Designing a minibinder against a Bradyrhizobium plasmid stabilization protein

How do we cover a surface that is greasy in some places and charged right next door? That is the problem posed by this site on a plasmid stabilization protein from Bradyrhizobium. Its helices display a tryptophan and small aliphatic groups among arginines and glutamates, while a neighboring strand offers backbone hydrogen bonds.

The target sequence is: MILLSRDAVEDVERLRIFLDRANPEAARRALALIWTGIERLQDFPALGMPTEDPDIRQIVLRFGASGYIVRYAILPETGNVLVTRVWHGREARV

We start from this 77-residue minibinder: MKIEEADMAVIKLKGNNAVIQFYHDDEPIEVLAPGVKLDEKKGIVTLKDGIKFKVSYSFSASKELKIIFARNLNKEQ

Folding the sequences together gives this model.
């Protein structure tokens, strides 16, 4: 199953506020994209790339010229996916 | 699991049924909740047992699914 950490919930709230100021319609679409990407981790928990932390993986979600990073852990006791962070990424520059 | 002690919830609402993640500590607890009522004008979600959460924001993930971020009214400072 997919769980969001308290930090990830706050990240999504901050991201929503930031995006709403720029373009409310784009904010709605970006949040739906992020949520859909998170949901895919339920079926494919190893989809994300490893990070510097051996317990943490990440996926990159593209939306136009922008990118969003979702970081998550796979909890070994249950196999649950815990989303730890959600950021507006720099992937449009990579 | 003491739902009334949770300070936050993430609610996946489909019709009157929800999958809710309650936050009491660092790790959330997921519960299937029938009979959930959303008052969009007041921004209040009421669970079947009468526990109330204040909506921080919500969005439609699809035509049938609404995602709601909410805080417990009894825990709000």
């Amino acid at each position: 199953m997919i769980l969001l950490s308290r930090d990830a919930v706050e990240d999504v709230e901050r991201l929503r506020i930031f995006l709403d100021r720029a373009n409310p319609e784009a904010a709605r679409r970006a949040l739906a994209l992020i949520w859909t990407g998170i949901e895919r981790l339920q079926d494919f928990p190893a989809l994300g790339m490893p990070t510097e932390d051996p317990d943490i993986r990440q996926i990159v979600l593209r939306f136009g010229a922008s990118g969003y990073i979702v970081r998550y852990a796979i909890l070994p006791e249950t196999g649950n996916v815990l989303v730890t962070r959600v950021w507006h990424g720099r992937e449009a520059r990579v | 699991m003491k739902i009334e002690e949770a300070d936050m919830a993430v609610i996946k609402l489909k019709g009157n049924n929800a999958v809710i993640q309650f936050y009491h500590d660092d790790e959330p607890i997921e519960v299937l909740a029938p009979g959930v009522k959303l008052d969009e004008k007041k921004g209040i979600v009421t669970l079947k047992d009468g526990i109330k959460f204040k909506v921080s924001y919500s969005f439609s993930a699809s035509k049938e699914l609404k995602i709601i971020f909410a805080r417990n009214l009894n825990k709000e400072q």

All the structures and binding changes we discuss are a computational model's predictions, not experimental observations. The binder meets the site mainly with side chains from its strands. Every mutation is in the binder, and each variant is built on and compared with the best design so far, which we call the template.

1. We begin with Tyr23Asn. The tyrosine hydrogen-bonds to the backbone of target Leu4 and lies against Leu4, Ser5, Arg6 and Val9. The predicted effect is negative. The model cannot place this variant with confidence, but a short amide probably cannot cover the surface that the ring does.

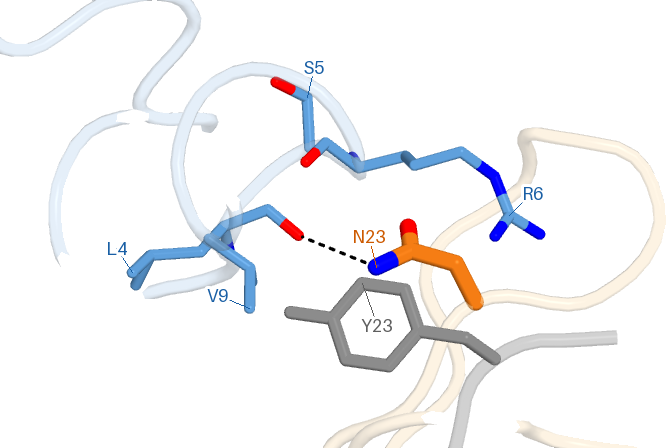
Tyr23Asn beside target Leu4, Ser5, Arg6 and Val9, with the old side chain gray, the new one orange and the target's residues blue. Here and below, any dashes link polar atoms that lie close in one sampled model; the discussion ignores those that don't recur across predictions.

2. Next come Asp7Asn, Asp25Arg and Phe59Thr. Asp7 forms a salt bridge with target Arg6, which Asp25 just grazes, and Phe59 rests on target Leu31, Ala32 and Trp35. The calculation strongly disfavors this variant and yields no reliable complex. Lost charge complementarity or the missing ring could each be responsible.

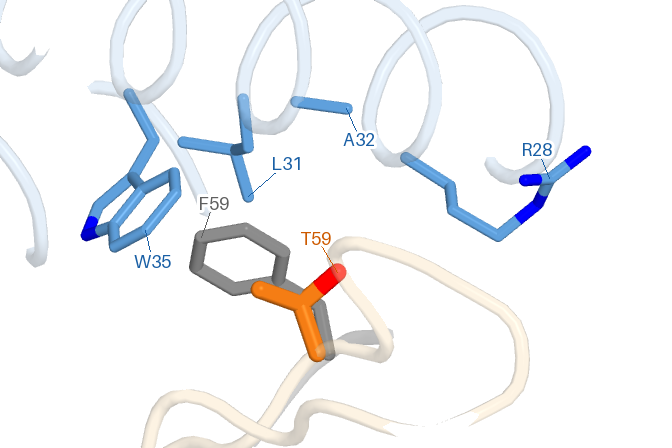
Phe59Thr, laid onto the template's pose, with target Arg28, Leu31, Ala32 and Trp35.

3. Now we combine Lys12His, Tyr23Lys and Glu30Asp. On the target, Lys12 leans on Trp35, Tyr23 covers Leu4 through Arg6 as well as Val9, and Glu30 touches Met1. The variant ranks far worse, and its placement is uncertain. Trading the ring for a positive charge near target Arg6 is one plausible cause, though we cannot separate the mutations.

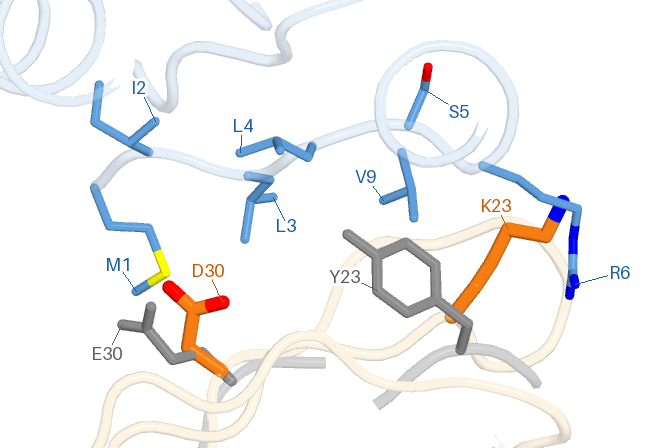
Tyr23Lys and Glu30Asp, laid onto the template's pose, with target Met1 through Arg6 and Val9.

4. Consider Lys12Phe, Gln21Trp and Leu65Asn. Lys12 contacts target Trp35, and Leu65 only brushes it. Gln21 hydrogen-bonds to the backbone of target Ile2 and Leu4 and touches Leu3. The combination is computed to be unfavorable. With no trustworthy structure, we can only suggest that the new aromatic groups are hard to accommodate.

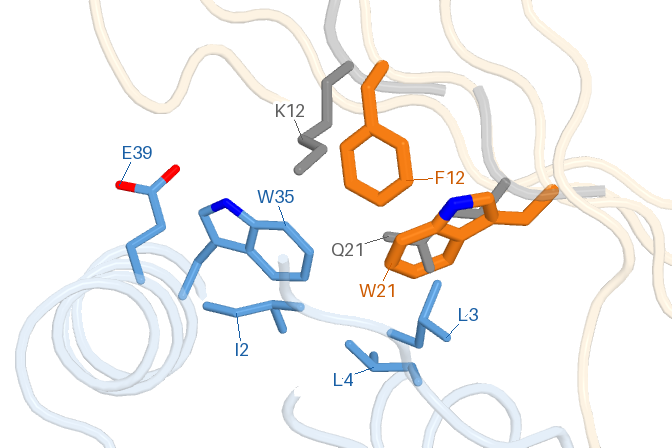
Gln21Trp and Lys12Phe with target Ile2, Leu3, Leu4, Trp35 and Glu39.

5. Tyr57Phe removes the hydroxyl from a ring that sits against target Val12, Glu13, Arg16 and Leu31. The calculation favors it, and it becomes the template. The phenylalanine has the same neighbors, so the contacts alone do not explain the gain. Perhaps the hydroxyl pays a price for leaving water without finding a good partner.

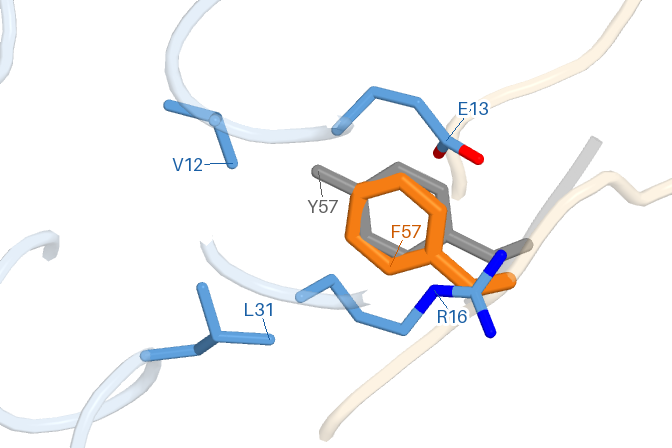
Tyr57Phe among target Val12, Glu13, Arg16 and Leu31.

6. Met8Lys puts a charge in place of a methionine that lies along target Arg6 and Val9. Here the predicted effect is strongly negative, and no dependable binding arrangement emerges. In this template, the lysine may give up nonpolar contact and approach the arginine without gaining enough in return.

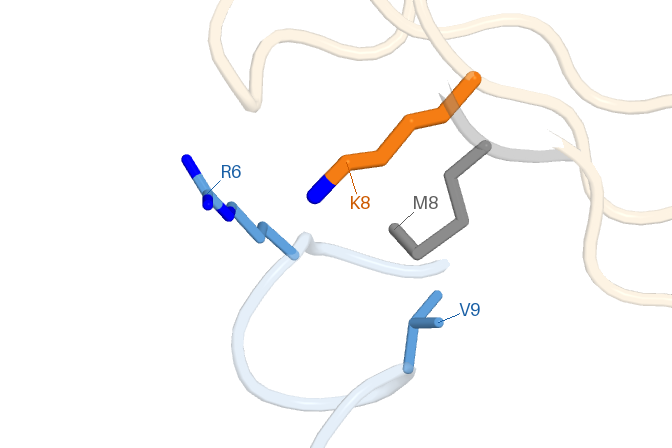
Met8Lys next to target Arg6 and Val9.

7. We turn to Gln21Leu, Ser56Thr and Leu65Ser. Gln21 has its hydrogen bonds to the target strand and its contact with Leu3, Ser56 skims target Glu13 and Arg16, and Leu65 has no steady partner in this template. The variant ranks better, and all three mutations carry forward. Leu21 gives up the hydrogen bonds but stays against Leu3, while Thr56 and Ser65 remain peripheral. Elsewhere in the binder, Val10 reaches target Trp35, Lys12 and Ala61 leave it, and Lys12 pairs with target Glu39. The leucine pairing or this rearrangement may help, but no single mutation can take the credit.

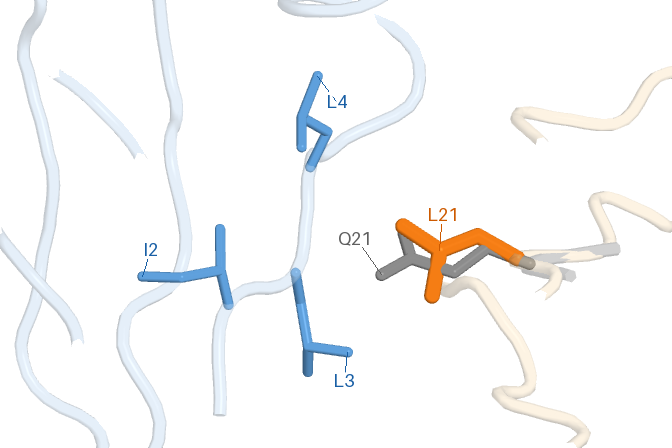
Gln21Leu beside target Ile2, Leu3 and Leu4.

8. Pro28Asp replaces a proline that now makes only glancing contact with target Leu3 and Leu4. It is computed to be highly unfavorable, leaving the model unsure where the binder sits. A carboxylate is probably a poor neighbor for these leucines, however light the original contact.

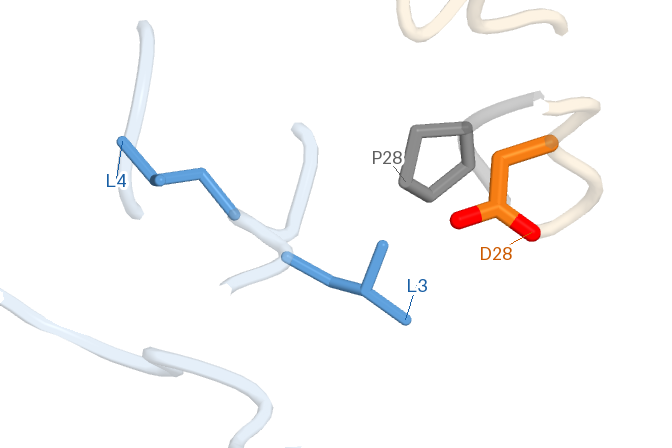
Pro28Asp near target Leu3 and Leu4.

9. With Glu30Pro, we change a glutamate that touches target Met1. The predicted effect is positive, so the proline joins the template. It keeps the Met1 contact and also reaches target Leu3. A compact, uncharged ring plausibly suits this greasy end of the target better than an acid does.

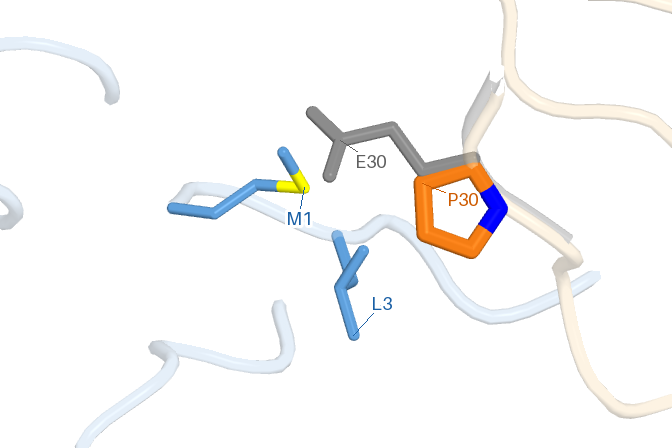
Glu30Pro with target Met1 and Leu3.

10. Now Met8Lys is paired with Phe69Leu. The methionine contacts target Arg6 and Val9, and the phenylalanine covers target Val9 and Val12. This pair ranks far worse. Lys8 sits close to the like charge of Arg6 and forms a salt bridge with target Glu13, while binder Arg71 loses its own bridge to that glutamate. Leu69 leaves the valines and touches Glu13. We seem to exchange one ion pair for another while losing hydrophobic cover.

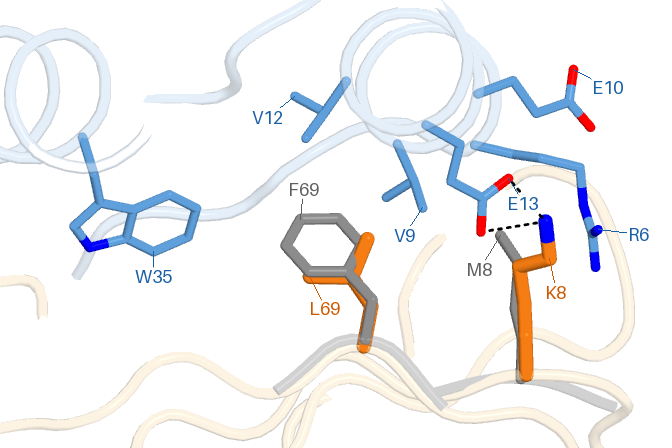
Met8Lys and Phe69Leu with target Arg6, Val9, Glu10, Val12, Glu13 and Trp35.

11. Val10Leu, Phe59Ala and Ile67His all change residues that touch target Trp35. Val10 also meets target Val9, and Phe59 meets Leu31 and Ala32. The variant is heavily disfavored by the calculation, which cannot settle on a complex. Disrupting the nonpolar shell around the tryptophan is the likely cause, although each mutation's share is unknown.

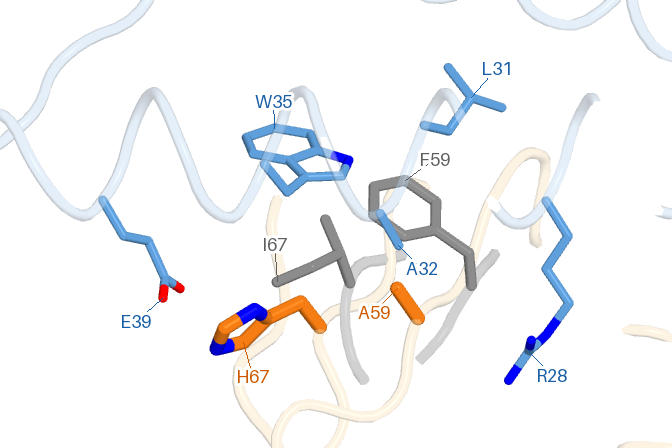
Phe59Ala and Ile67His with target Arg28, Leu31, Ala32, Trp35 and Glu39.

12. Phe59Leu, on its own, alters the side chain that spans target Leu31, Ala32 and Trp35. It ranks worse. The leucine retains only Trp35, which suggests that being hydrophobic is not enough here. The position seems to need the reach and broad face of a ring.

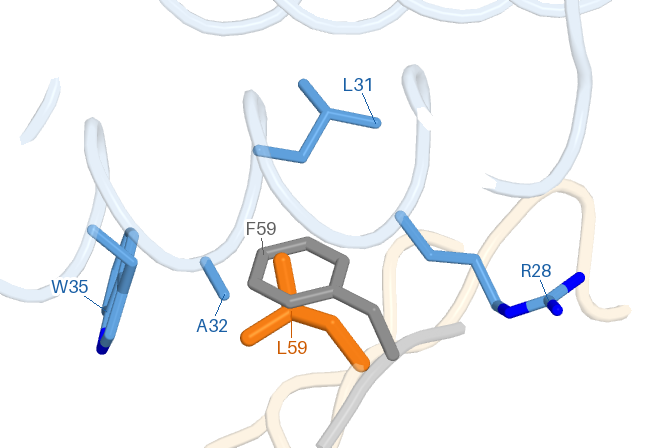
Phe59Leu facing target Arg28, Leu31, Ala32 and Trp35.

13. Ile67Tyr enlarges another neighbor of target Trp35. The predicted effect is sharply negative. Yet Tyr67 keeps that contact and adds a hydrogen bond to target Glu39, and binder Phe69 reaches Trp35 too. The visible loss is between binder Phe59 and target Ala32. The bulky tyrosine may disturb the fit of the cluster, a reminder that a new hydrogen bond guarantees nothing.

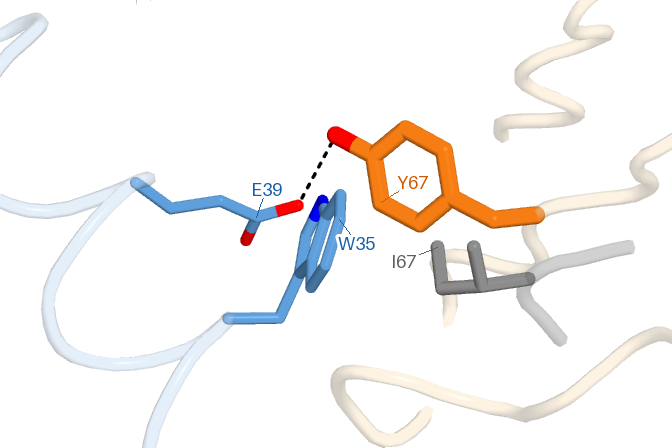
Ile67Tyr with target Trp35 and Glu39.

14. Take Lys12Arg, Phe59Asp and Phe69Val together. Lys12 pairs with target Glu39, Phe59 covers target Leu31, Ala32 and Trp35, and Phe69 covers target Val9 and Val12. The result is computed to be very unfavorable. Arg12 abandons the salt bridge and lies against target Ile2. Asp59 touches and hydrogen-bonds to Trp35 alone, and Val69 keeps only Val9. The lost ion pair and the thinner hydrophobic core could both contribute.

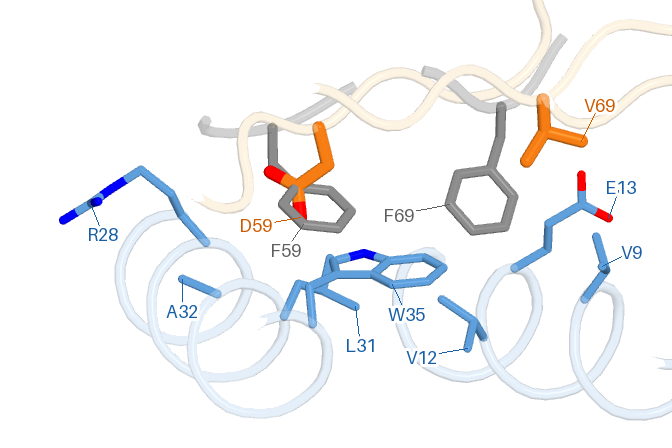
Phe59Asp and Phe69Val with target Val9, Val12, Glu13, Arg28, Leu31, Ala32 and Trp35.

15. Asp7Gln neutralizes the salt-bridge partner of target Arg6. The variant ranks about the same, and we keep the aspartate. Gln7 hydrogen-bonds to the arginine, and binder Arg71 now comes close to that same positive charge. Apparently a neutral polar partner can stand in for the ion pair.

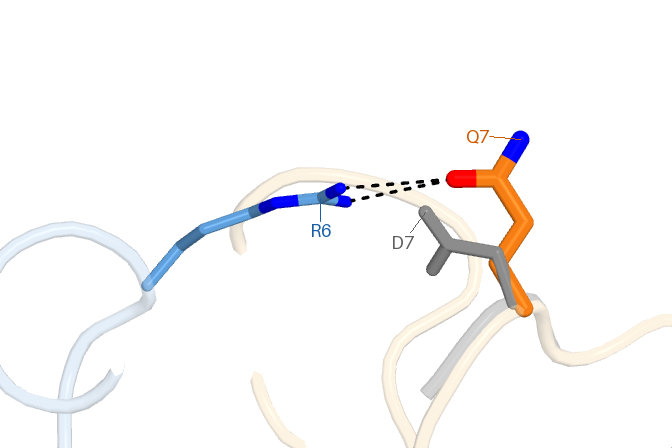
Asp7Gln beside target Arg6.

16. Here Met8Lys accompanies Tyr23Phe. Both original residues contact target Arg6 and Val9, and Tyr23 also lies against target Leu4 and hydrogen-bonds to its backbone. The calculation strongly disfavors the pair. Phe23 preserves the packing but loses the hydrogen bond. Lys8 again sits near Arg6 and pairs with target Glu13 as binder Arg71 lets go. The tyrosine hydroxyl may well matter, but the lysine prevents a clean comparison.

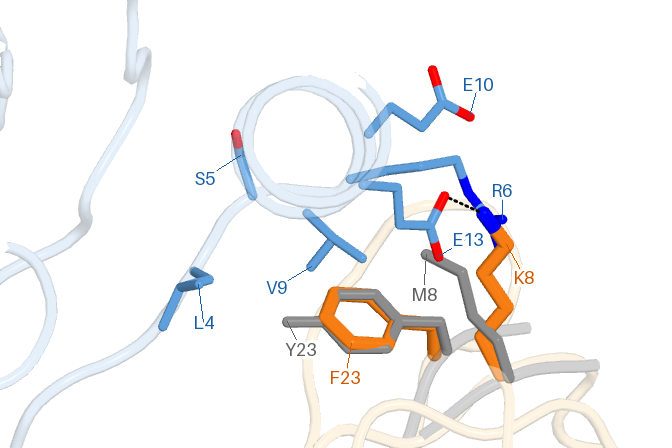
Tyr23Phe and Met8Lys with target Leu4, Ser5, Arg6, Val9, Glu10 and Glu13.

17. Pro28Trp comes with Phe69Leu. In the current template, the proline rests against target Leu4 and the phenylalanine against target Val9 and Val12. This variant ranks much worse, and its modelled position is too uncertain to interpret. Tryptophan may be too large at the strand edge, and leucine may again leave the valines uncovered.

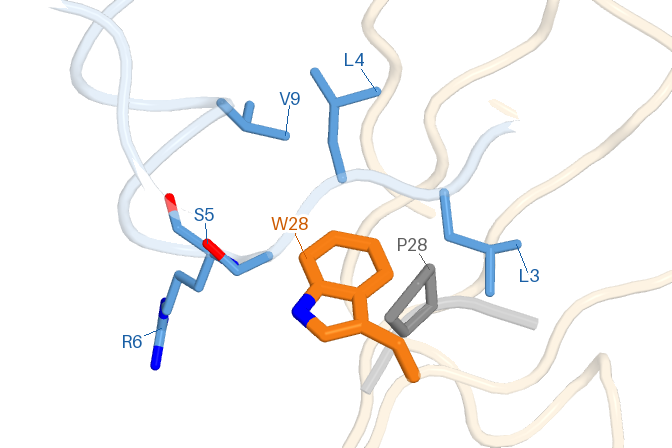
Pro28Trp near target Leu3, Leu4, Ser5, Arg6 and Val9.

18. We now combine Met8Lys with Pro28Val, replacing the methionine on target Arg6 and Val9 and the proline on target Leu4. The pair is computed to be favorable and gives us a new template. Lys8 is still near Arg6, but now bridges target Glu10 as well as Glu13. Binder Arg71 again loses Glu13, binder Phe69 gains target Trp35, and Val28 only grazes Leu4. Why does this lysine fare differently? Engaging Glu10 may offset its costs, perhaps because the valine lets the binder settle differently. Since Pro28Val is never tested alone, we cannot divide the credit.

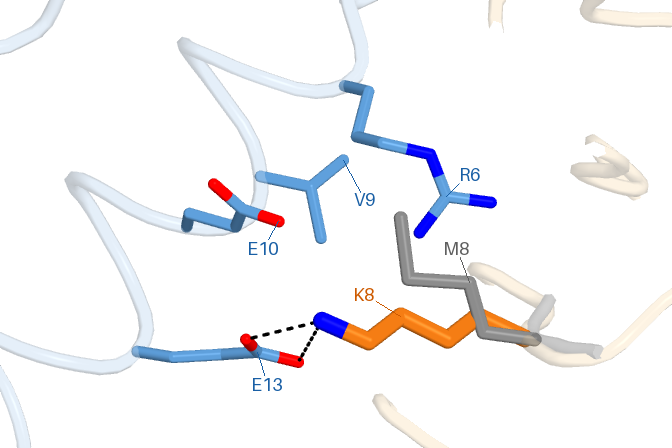
Met8Lys with target Arg6, Val9, Glu10 and Glu13.

19. Phe57His changes the ring lying against target Val12, Glu13, Arg16 and Leu31. The predicted effect is large and negative. Histidine keeps the charged neighbors but loses Val12 and Leu31, and binder Phe69 comes away from target Trp35. Together with the tyrosine comparison, this suggests that the position prefers a fully nonpolar ring.

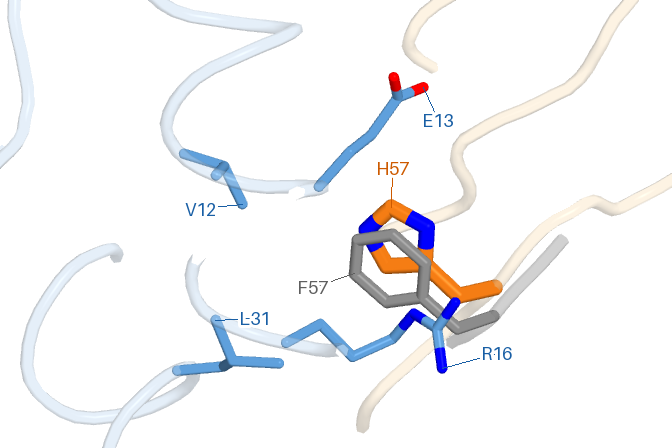
Phe57His among target Val12, Glu13, Arg16 and Leu31.

The best design overall is variant 18, which carries Met8Lys, Gln21Leu, Pro28Val, Glu30Pro, Ser56Thr, Tyr57Phe and Leu65Ser. It ranks far better than the starting design in predicted binding, and its interface is modelled with confidence.

Its sequence is: MKIEEADKAVIKLKGNNAVILFYHDDEVIPVLAPGVKLDEKKGIVTLKDGIKFKVTFSFSASKESKIIFARNLNKEQ

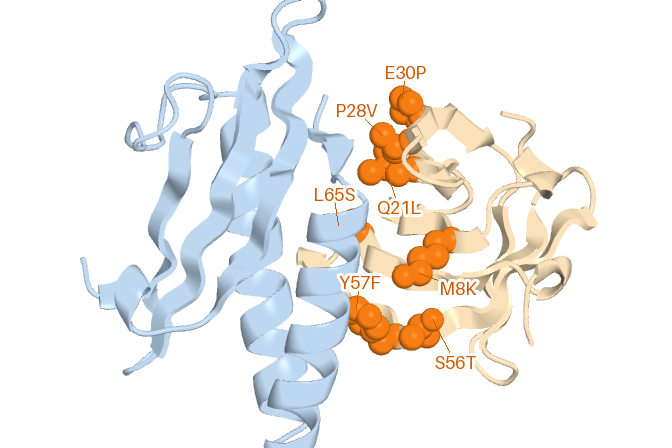
The whole final complex, with the target pale blue, the binder pale orange and the side chains that differ from the start as orange spheres.

So what does this target want? Above all, the predictions favor a well-fitted hydrophobic cover over its helices. Binder Phe57 takes target Val12 and Leu31, and Phe59 spans target Arg28, Leu31, Ala32 and Trp35. Binder Val10, Ile67 and Phe69 complete the cover around target Val9, Val12 and Trp35. The evidence for phenylalanine is direct at positions 57 and 59, but at 69 it comes only from combined mutations.

Along the target's strand, the calculation favors keeping binder Tyr23, with its ring and its hydrogen bond to the Leu4 backbone. The favored designs carry modest nonpolar side chains at binder positions 21, 28 and 30, near target Met1, Leu3 and Leu4. Around the rim, binder Asp7 or a glutamine serves target Arg6, which also takes a backbone hydrogen bond from binder Asp25, and binder Lys12 pairs with target Glu39. Lysine at binder position 8 is favored only alongside Val28, where it reaches both target Glu10 and Glu13.

The predictions argue against shrinking the binder's central rings or making them polar, against tyrosine at position 67, and against an acid at position 28. They favor polar contacts that leave the hydrophobic fit intact.